The starting design was a 79-residue minibinder against a cupin type-2 domain-containing protein. Nothing was measured at the bench: all structures and outcomes here are computed predictions.

Target sequence: MIIRDYRFLPVTEEGAEDTEKVVLIGEEEGASNFIMRVFRIIPGGFTPYHKHNWEHEVYVLRGEGTVKIAGKSEPIKQRDAVFIPPNIKHQFINTGNEILEFICVVPARKP

Starting binder: GDEDDDDIMARLRREFARTGRVDFRPYIRRSPVLRRALQRAIRRYRRRYPPGDDDDDDDDALLFALALRAARRAALAAR

The predicted pose of the binder on its target:
């Protein structure tokens, strides 16, 4: 199965600004272990500063920005991989001048 | 010559990239529109994430992002 036609939708969770996401591969596609999502953040936008009891595996597709993990900020750019452990507060922030886009894989079965 | 808000934000982005720090004070005195937009953005952020005693973290990236967003919104509103 090839996924070609998909639509980004605004992230409406409070604390997000100018962020969109799409679930590319998840339950509808029959994925039972991993959910593949893509995020887009325009300059000055950000995801909520929050945590979950599952990990995130992130790969930056485009642009540059900053990730805040457990209170410490680190620059990120295209081709960087980011691991977010369970129960660690994190936030992705577009501190660059172009769209920040990344793949984010999470477990399908959340504890 | 006079600087517009886009030039100010470009300077702040370069300073942030170089130092990891950002200081808006020299710039917000010269741009009342940017100052008001930034103040609104900070108030909105602080309502969602009130200052906490257990979060002594680096906020400069977020403050820069809020300023960039505020400047862009102020520029759109002026059109």
């Amino acid at each position: 199965m090839i996924i070609r036609d998909y639509r980004f939708l605004p992230v409406t969770e409070e604390g997000a600004e100018d962020t969109e996401k799409v679930v590319l591969i998840g339950e509808e596609e029959g994925a039972s272990n991993f959910i593949m999502r893509v995020f887009r953040i325009i300059p000055g936008g950000f995801t909520p500063y929050h945590k979950h009891n599952w990990e995130h595996e992130v790969y930056v597709l485009r642009g540059e920005g900053t990730v805040k993990i457990a209170g410490k900020s680190e620059p990120i750019k295209q081709r960087d991989a980011v691991f977010i452990p369970p129960n660690i507060k994190h936030q992705f922030i577009n501190t660059g001048n172009e769209i920040l886009e990344f793949i984010c894989v999470v477990p399908a079965r959340k504890p | 010559g006079d600087e517009d808000d886009d030039d100010i934000m470009a300077r702040l982005r370069r300073e942030f990239a170089r130092t990891g720090r950002v200081d808006f004070r020299p710039y917000i005195r010269r741009s009342p529109v940017l100052r008001r937009a930034l103040q609104r953005a900070i108030r909105r952020y602080r309502r969602r994430y009130p200052p906490g005693d257990d979060d002594d973290d680096d906020d400069d990236a977020l403050l820069f992002a809020l300023a960039l967003r505020a400047a862009r919104r102020a520029a759109l509103a002026a059109r």

Binder helix 4 lay across target Pro43, Gly44, Phe46, Thr66 and Thr95, with its Arg69 and Arg72 reaching an acidic patch formed by target Glu17 and Asp18. A binder loop carrying Asp57, Asp58 and Asp59 met target Lys68, Gly71 and Ser73. Binder helix 1 rested near target Thr95, and helix 3 touched target Glu14.

## Variant 1: Asp58His + Arg72Phe

Binder Asp58 hydrogen-bonded through its backbone to target Gly71 and Ser73. Binder Arg72 formed a salt bridge with target Asp18, touched Ile42 and bonded to the Pro43 backbone. With Asp58His + Arg72Phe, the binder was predicted to grip the target worse. No reliable pose emerged. Phenylalanine cannot make arginine's polar contacts, though either mutation could have been responsible.

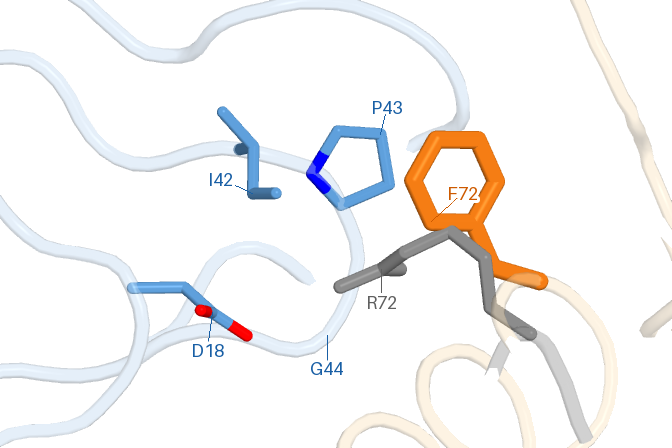
Arg72Phe beside target Asp18, Ile42 and Pro43, with the old side chain gray, the new one orange and target residues blue. Here and below, any dashes link polar atoms that lie close in one sampled model; the text follows the consensus of the predictions, so the two can differ.

## Variant 2: Phe64Ile + Arg72Tyr

In binder helix 4, Phe64 rested on target Thr95, while Arg72 paired with target Asp18. This variant was expected to be less able to bind. Its placement was uncertain, but a second setback with a ring at position 72 suggested that arginine suited this acidic patch better.

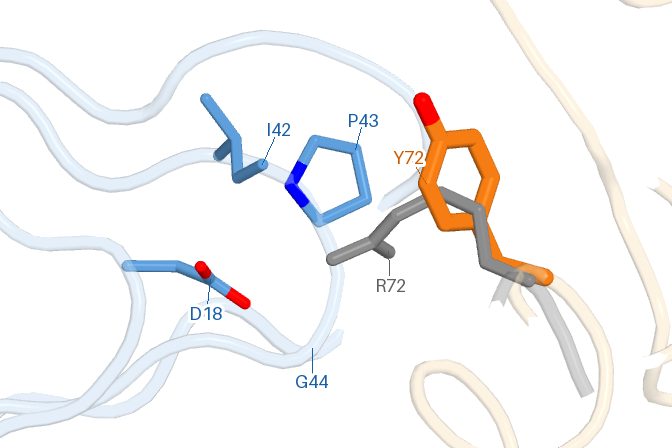
Arg72Tyr near target Asp18, Ile42 and Pro43.

## Variant 3: Arg48Val + Asp57Glu

Binder Arg48 touched target Glu14 and bonded to its backbone. Binder Asp57 hydrogen-bonded to target Tyr49 and formed a salt bridge with target Lys68. Together, the mutations were a predicted improvement, and this became the working design.

Val48 still touched target Glu14, while Glu57 kept both polar contacts and also leaned against target Tyr49. Binder Tyr45 gained contact with target Phe46 and a hydrogen bond to target Gln91. Glutamate's extra reach may have let the loop settle better, although its effect was not separated from valine's.

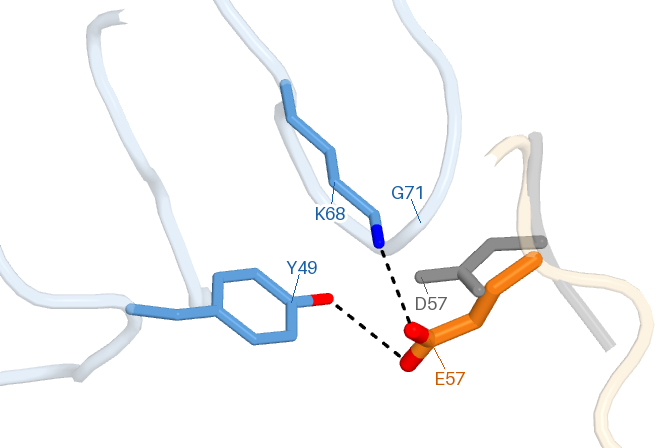
Asp57Glu among target Tyr49, Lys68 and Gly71.

## Variant 4: Arg14Glu + Phe64Tyr

Binder Arg14 had no lasting target contact, and Phe64 lay against target Thr95. Modelled binding resembled that of the working design, which was retained. Tyr64 kept the ring's contact, apparently gaining nothing from its hydroxyl, while binder Arg13 lost hydrogen bonds to the backbone of target Thr95 and Gly96.

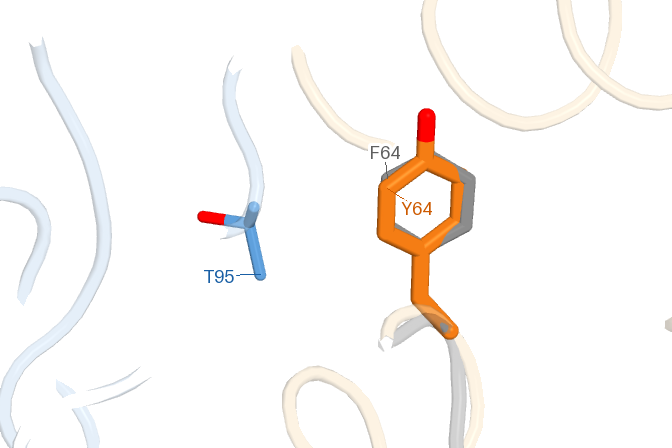
Phe64Tyr beside target Thr95.

## Variant 5: Ala37Leu + Gly52Asp + Leu76Ala

These binder positions, in helix 3, the loop and helix 4, made no persistent contact with the target. The mutated binder was predicted to bind as before and was set aside. The replacements also stayed off the interface, which probably explained the indifference.

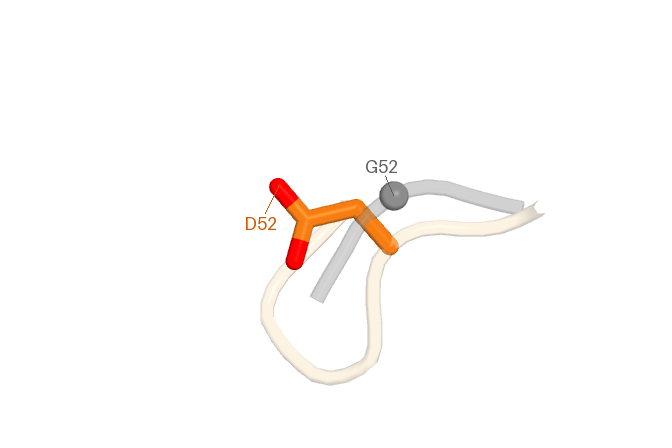
Gly52Asp, with no target residue near enough to draw.

## Variant 6: Asp58Asn + Leu62Ile + Phe64Trp

Binder Asp58 held target Gly71 and Ser73, Leu62 touched target Phe46, and Phe64 touched target Thr95. With all three mutated, the computed grip was about the same, so the working design stood.

Asn58 disengaged, but Ile62 added target Ile93 and Trp64 bonded to the backbone of target Thr95. Elsewhere, binder Asp59 gained a hydrogen bond to target Ser73, and binder Glu57 lost its bond to target Tyr49. Gains and losses may have cancelled.

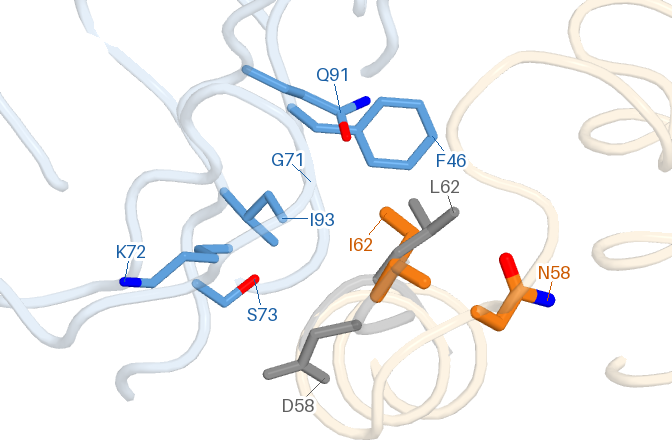
Leu62Ile and Asp58Asn with target Phe46, Gly71, Ser73 and Ile93.

## Variant 7: Tyr49Val + Glu57Trp + Ala61Tyr

Binder Tyr49 contacted target Gly15 and the target's own Tyr49. Binder Glu57 paired with target Lys68, and Ala61 sat against target Thr66. The variant was predicted to be far less able to bind, and it could not be placed reliably. Losing a salt bridge while adding two bulky rings plausibly spoiled the fit.

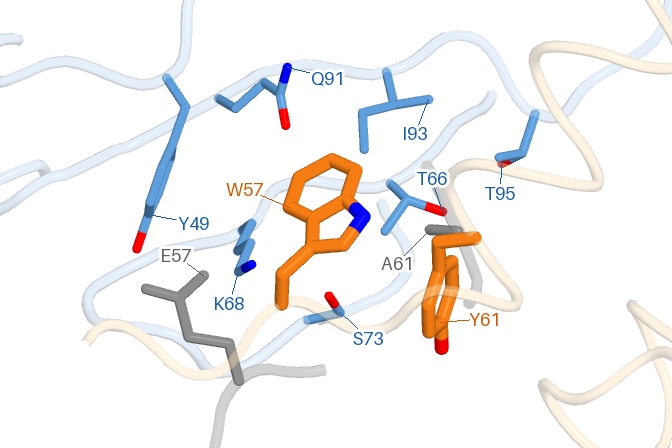
Ala61Tyr and Glu57Trp near target Tyr49, Thr66 and Lys68.

## Variant 8: Glu57Asp + Leu62Arg

Binder Glu57 linked target Tyr49 and Lys68, while Leu62 lay on target Phe46. The pair of mutations was a large setback for modelled binding. Asp57 only grazed target Lys68, and binder Asp58 lost its backbone bond to target Gly71. Arg62 bonded to target Gln91, which binder Tyr45 no longer did, but it also brought a positive charge beside Lys68, a likely source of repulsion.

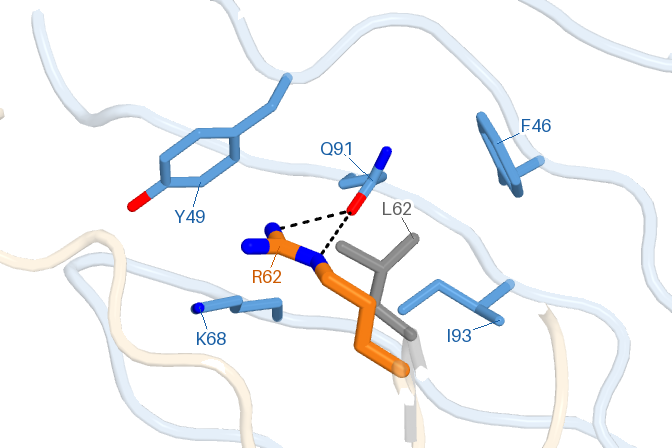
Leu62Arg among target Phe46, Lys68 and Gln91.

## Variant 9: Val48Asn + Asp58Tyr + Asp59Lys

Binder Val48 touched target Glu14, Asp58 met target Gly71 and Ser73, and Asp59 formed a salt bridge with target Lys68. Predicted binding fell far behind that of the working design. No dependable pose showed why, but reversing a charge next to Lys68 was a reasonable suspect.

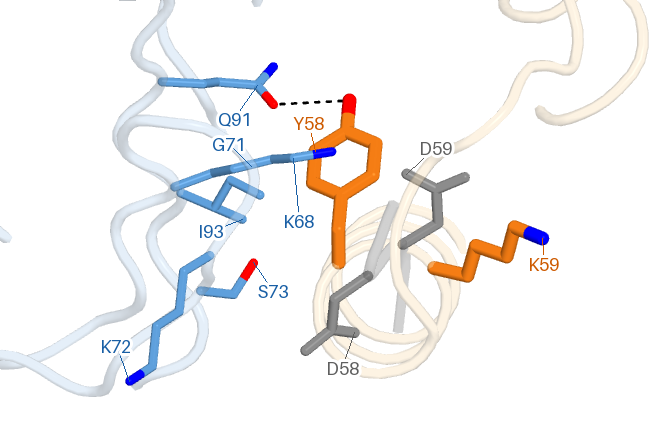
Asp58Tyr and Asp59Lys near target Lys68, Gly71 and Ser73.

## Variant 10: Val48Ala + Glu57Asp + Phe64Tyr

Binder Val48 contacted target Glu14, Glu57 held target Tyr49 and Lys68, and Phe64 met target Thr95. The mutated binder was expected to bind less readily. Most of these contacts survived, but Asp57 no longer leaned against target Tyr49, and binder Tyr45 and Arg13 lost bonds to target Gln91 and Thr95, respectively. The shorter side chains may have loosened the seating.

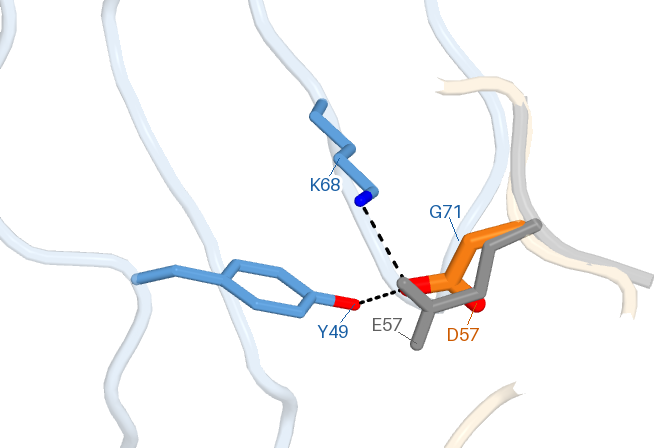
Glu57Asp with target Tyr49, Lys68 and Gly71.

## Variant 11: Tyr49Phe + Glu57Asp

Binder Tyr49 hydrogen-bonded to the backbone of target Tyr49, a residue that binder Glu57 also engaged. With both mutations, the modelled grip was worse. Phe49 added contact with target Pro48 but lacked the hydroxyl for that bond, and Asp57 merely brushed target Gly71. Binder Tyr45 again lost its bond to target Gln91. The added packing apparently could not replace this polar network.

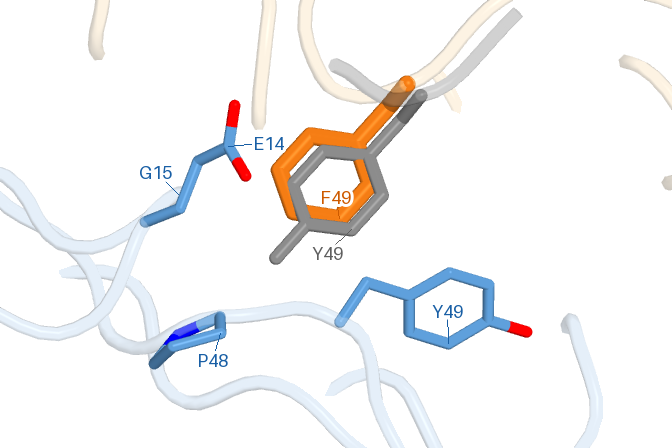
Binder Tyr49Phe beside target Gly15, Pro48 and Tyr49.

## Variant 12: Arg69Asn + Arg72Leu

Binder Arg69 formed salt bridges with target Glu17 and Asp18, sharing the latter with binder Arg72. The variant was computed to be much less able to bind, and its position was unresolved. Removing both positive charges probably left the target's acidic patch poorly matched.

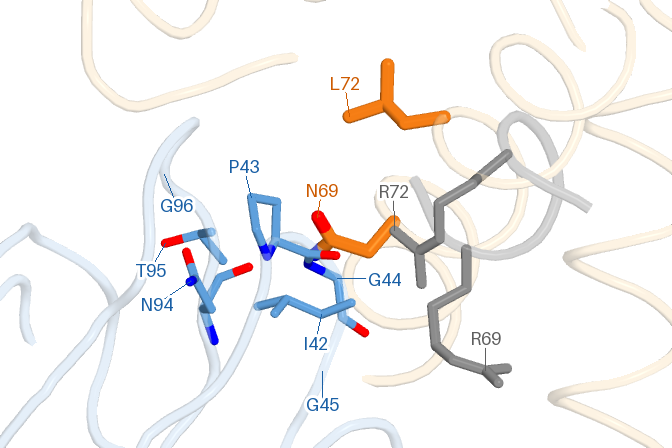
Arg69Asn and Arg72Leu laid onto the earlier pose, near target Ile42, Pro43 and Gly44.

## Variant 13: Asp5Gly + Asp6Glu + Leu12Ile

None of these residues in binder helix 1 consistently touched the target. The mutations were a predicted improvement and entered the working design. The new residues also stayed clear, and binder Arg13 lost contacts with target Thr95 and Gly96, so the contacts did not explain the gain.

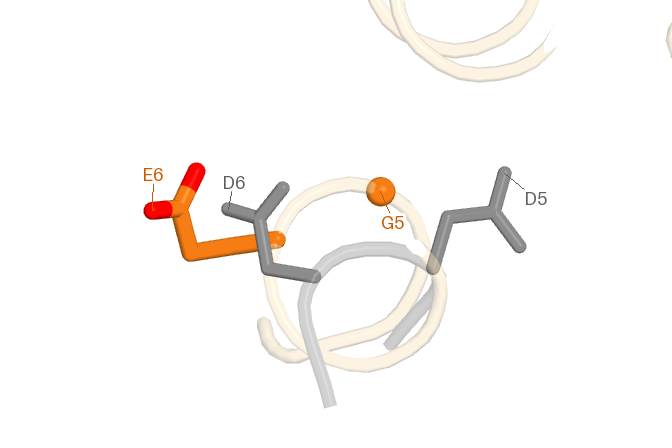
Asp5Gly and Asp6Glu, with no target residue close enough to show.

## Variant 14: Arg13Glu + Glu57Asp + Phe64Leu

Binder Arg13 touched target Asn97, Glu57 held target Tyr49 and Lys68, and Phe64 covered target Thr95. Computed binding trailed the working design by a wide margin. Asp57 kept glutamate's contacts and binder Asp54 gained a salt bridge to target Lys89, but Glu13 and Leu64 both lost touch with the target. Those losses around target Thr95 and Asn97 may have contributed.

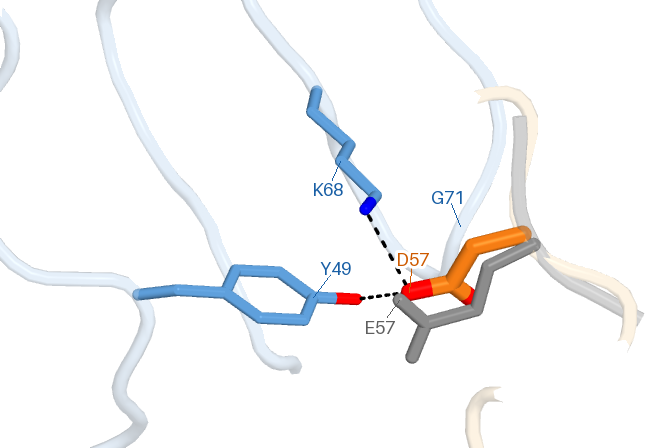
Glu57Asp beside target Tyr49, Lys68 and Gly71.

## Variant 15: Arg13Lys + Phe16Ile + Glu57Lys

Binder Arg13, Phe16 and Glu57 met target Asn97, Thr95 and Lys68, respectively. The mutated binder was predicted to bind far less readily. Ile16 shifted to target Asn97, which Lys13 scarcely reached. Lys57 lost the salt bridge, and binder Asp58 lost its bonds to target Gly71 and Ser73, suggesting that repulsion from target Lys68 displaced the loop.

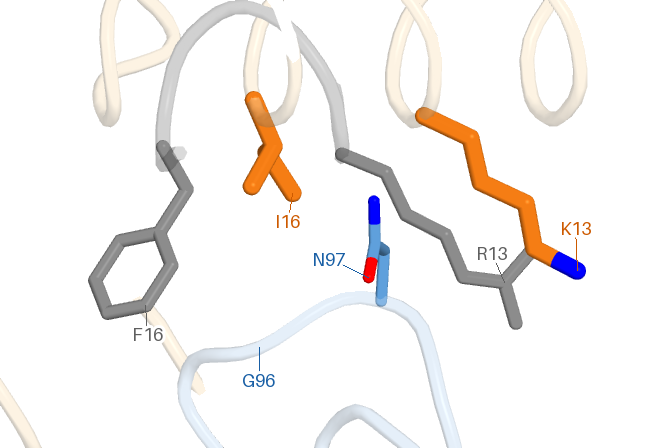
Arg13Lys and Phe16Ile near target Gly96 and Asn97, with the old binder laid onto the new pose.

## Variant 16: Asp2Gly + Leu34Phe + Phe64Tyr

Binder Asp2 and Leu34 had no stable target contacts, while Phe64 rested on target Thr95. With these mutations the binder was predicted to grip better, and it became the working design. Tyr64 kept the same contact, and Gly2 and Phe34 gained none. The contacts offered no explanation, and Phe64Tyr could not take the credit, having also appeared in neutral and poorer variants.

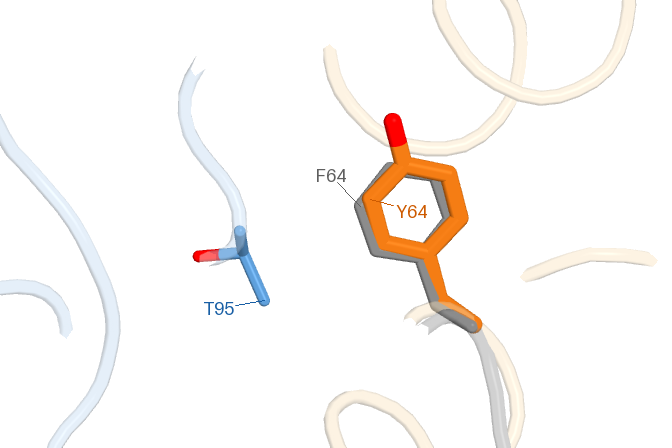
Phe64Tyr next to target Thr95.

## Variant 17: Phe16Tyr + Ala65Pro + Arg69Tyr

Binder Phe16 touched target Thr95, Ala65 fitted against target Gly44, and Arg69 paired with target Glu17 and Asp18. The combination was a large predicted setback. The binder adopted a different pose, with Tyr16 on target Ser73, Pro65 on target Thr66, Ser73 and Ile93, and Tyr69 on target Pro43, Gly44 and Thr95. Lost salt bridges and a proline within helix 4 were both plausible causes.

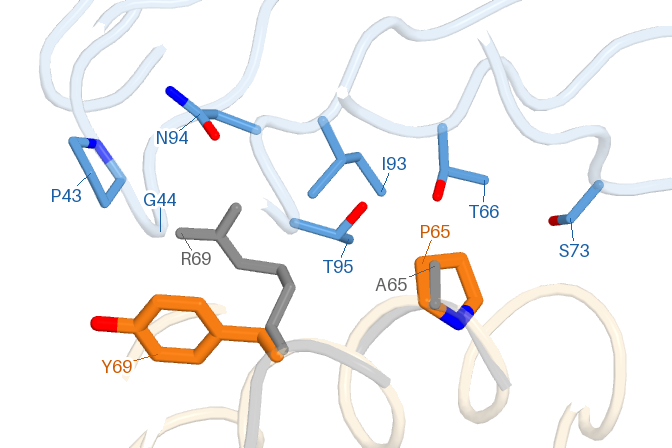
Arg69Tyr and Ala65Pro near target Pro43, Gly44, Thr66 and Ile93, with the old binder laid onto the new pose.

## The final design

Variant 16 was the best overall, with a confidently modelled interface and far better predicted binding than the start. It carried Asp2Gly + Asp5Gly + Asp6Glu + Leu12Ile + Leu34Phe + Arg48Val + Asp57Glu + Phe64Tyr.

Final binder: GGEDGEDIMARIRREFARTGRVDFRPYIRRSPVFRRALQRAIRRYRRVYPPGDDDDEDDDALLYALALRAARRAALAAR

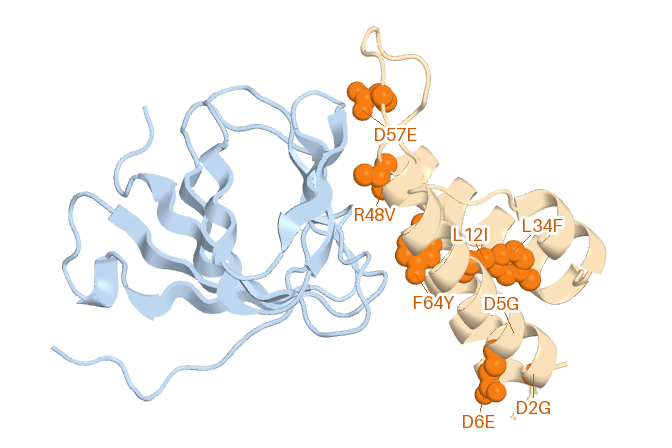
The final complex, with the target pale blue, the binder pale orange and side chains that differ from the start as orange spheres.

The predictions favored matching two oppositely charged parts of the target. Around target Lys68, they preferred acids at binder positions 57 and 59, particularly glutamate at 57. Every return to aspartate there fared worse, though always alongside other mutations. Near target Glu17 and Asp18, they favored keeping binder Arg69 and Arg72, although in the final model Arg72 retained only its bond to the target Pro43 backbone.

The preferred interface also used binder Tyr45 and Tyr49 for both packing and hydrogen bonds, and binder Leu62 and Leu66 to cover target Phe46. Small alanines at binder positions 61 and 65 fitted against target Thr66 and Gly44, and aromatic rings at 16 and 64 lay on target Thr95. As far as combined mutations could show, the predictions argued against positive charge near target Lys68, removal of the interface arginines in helix 4, and bulk or proline where that helix lies close to the target.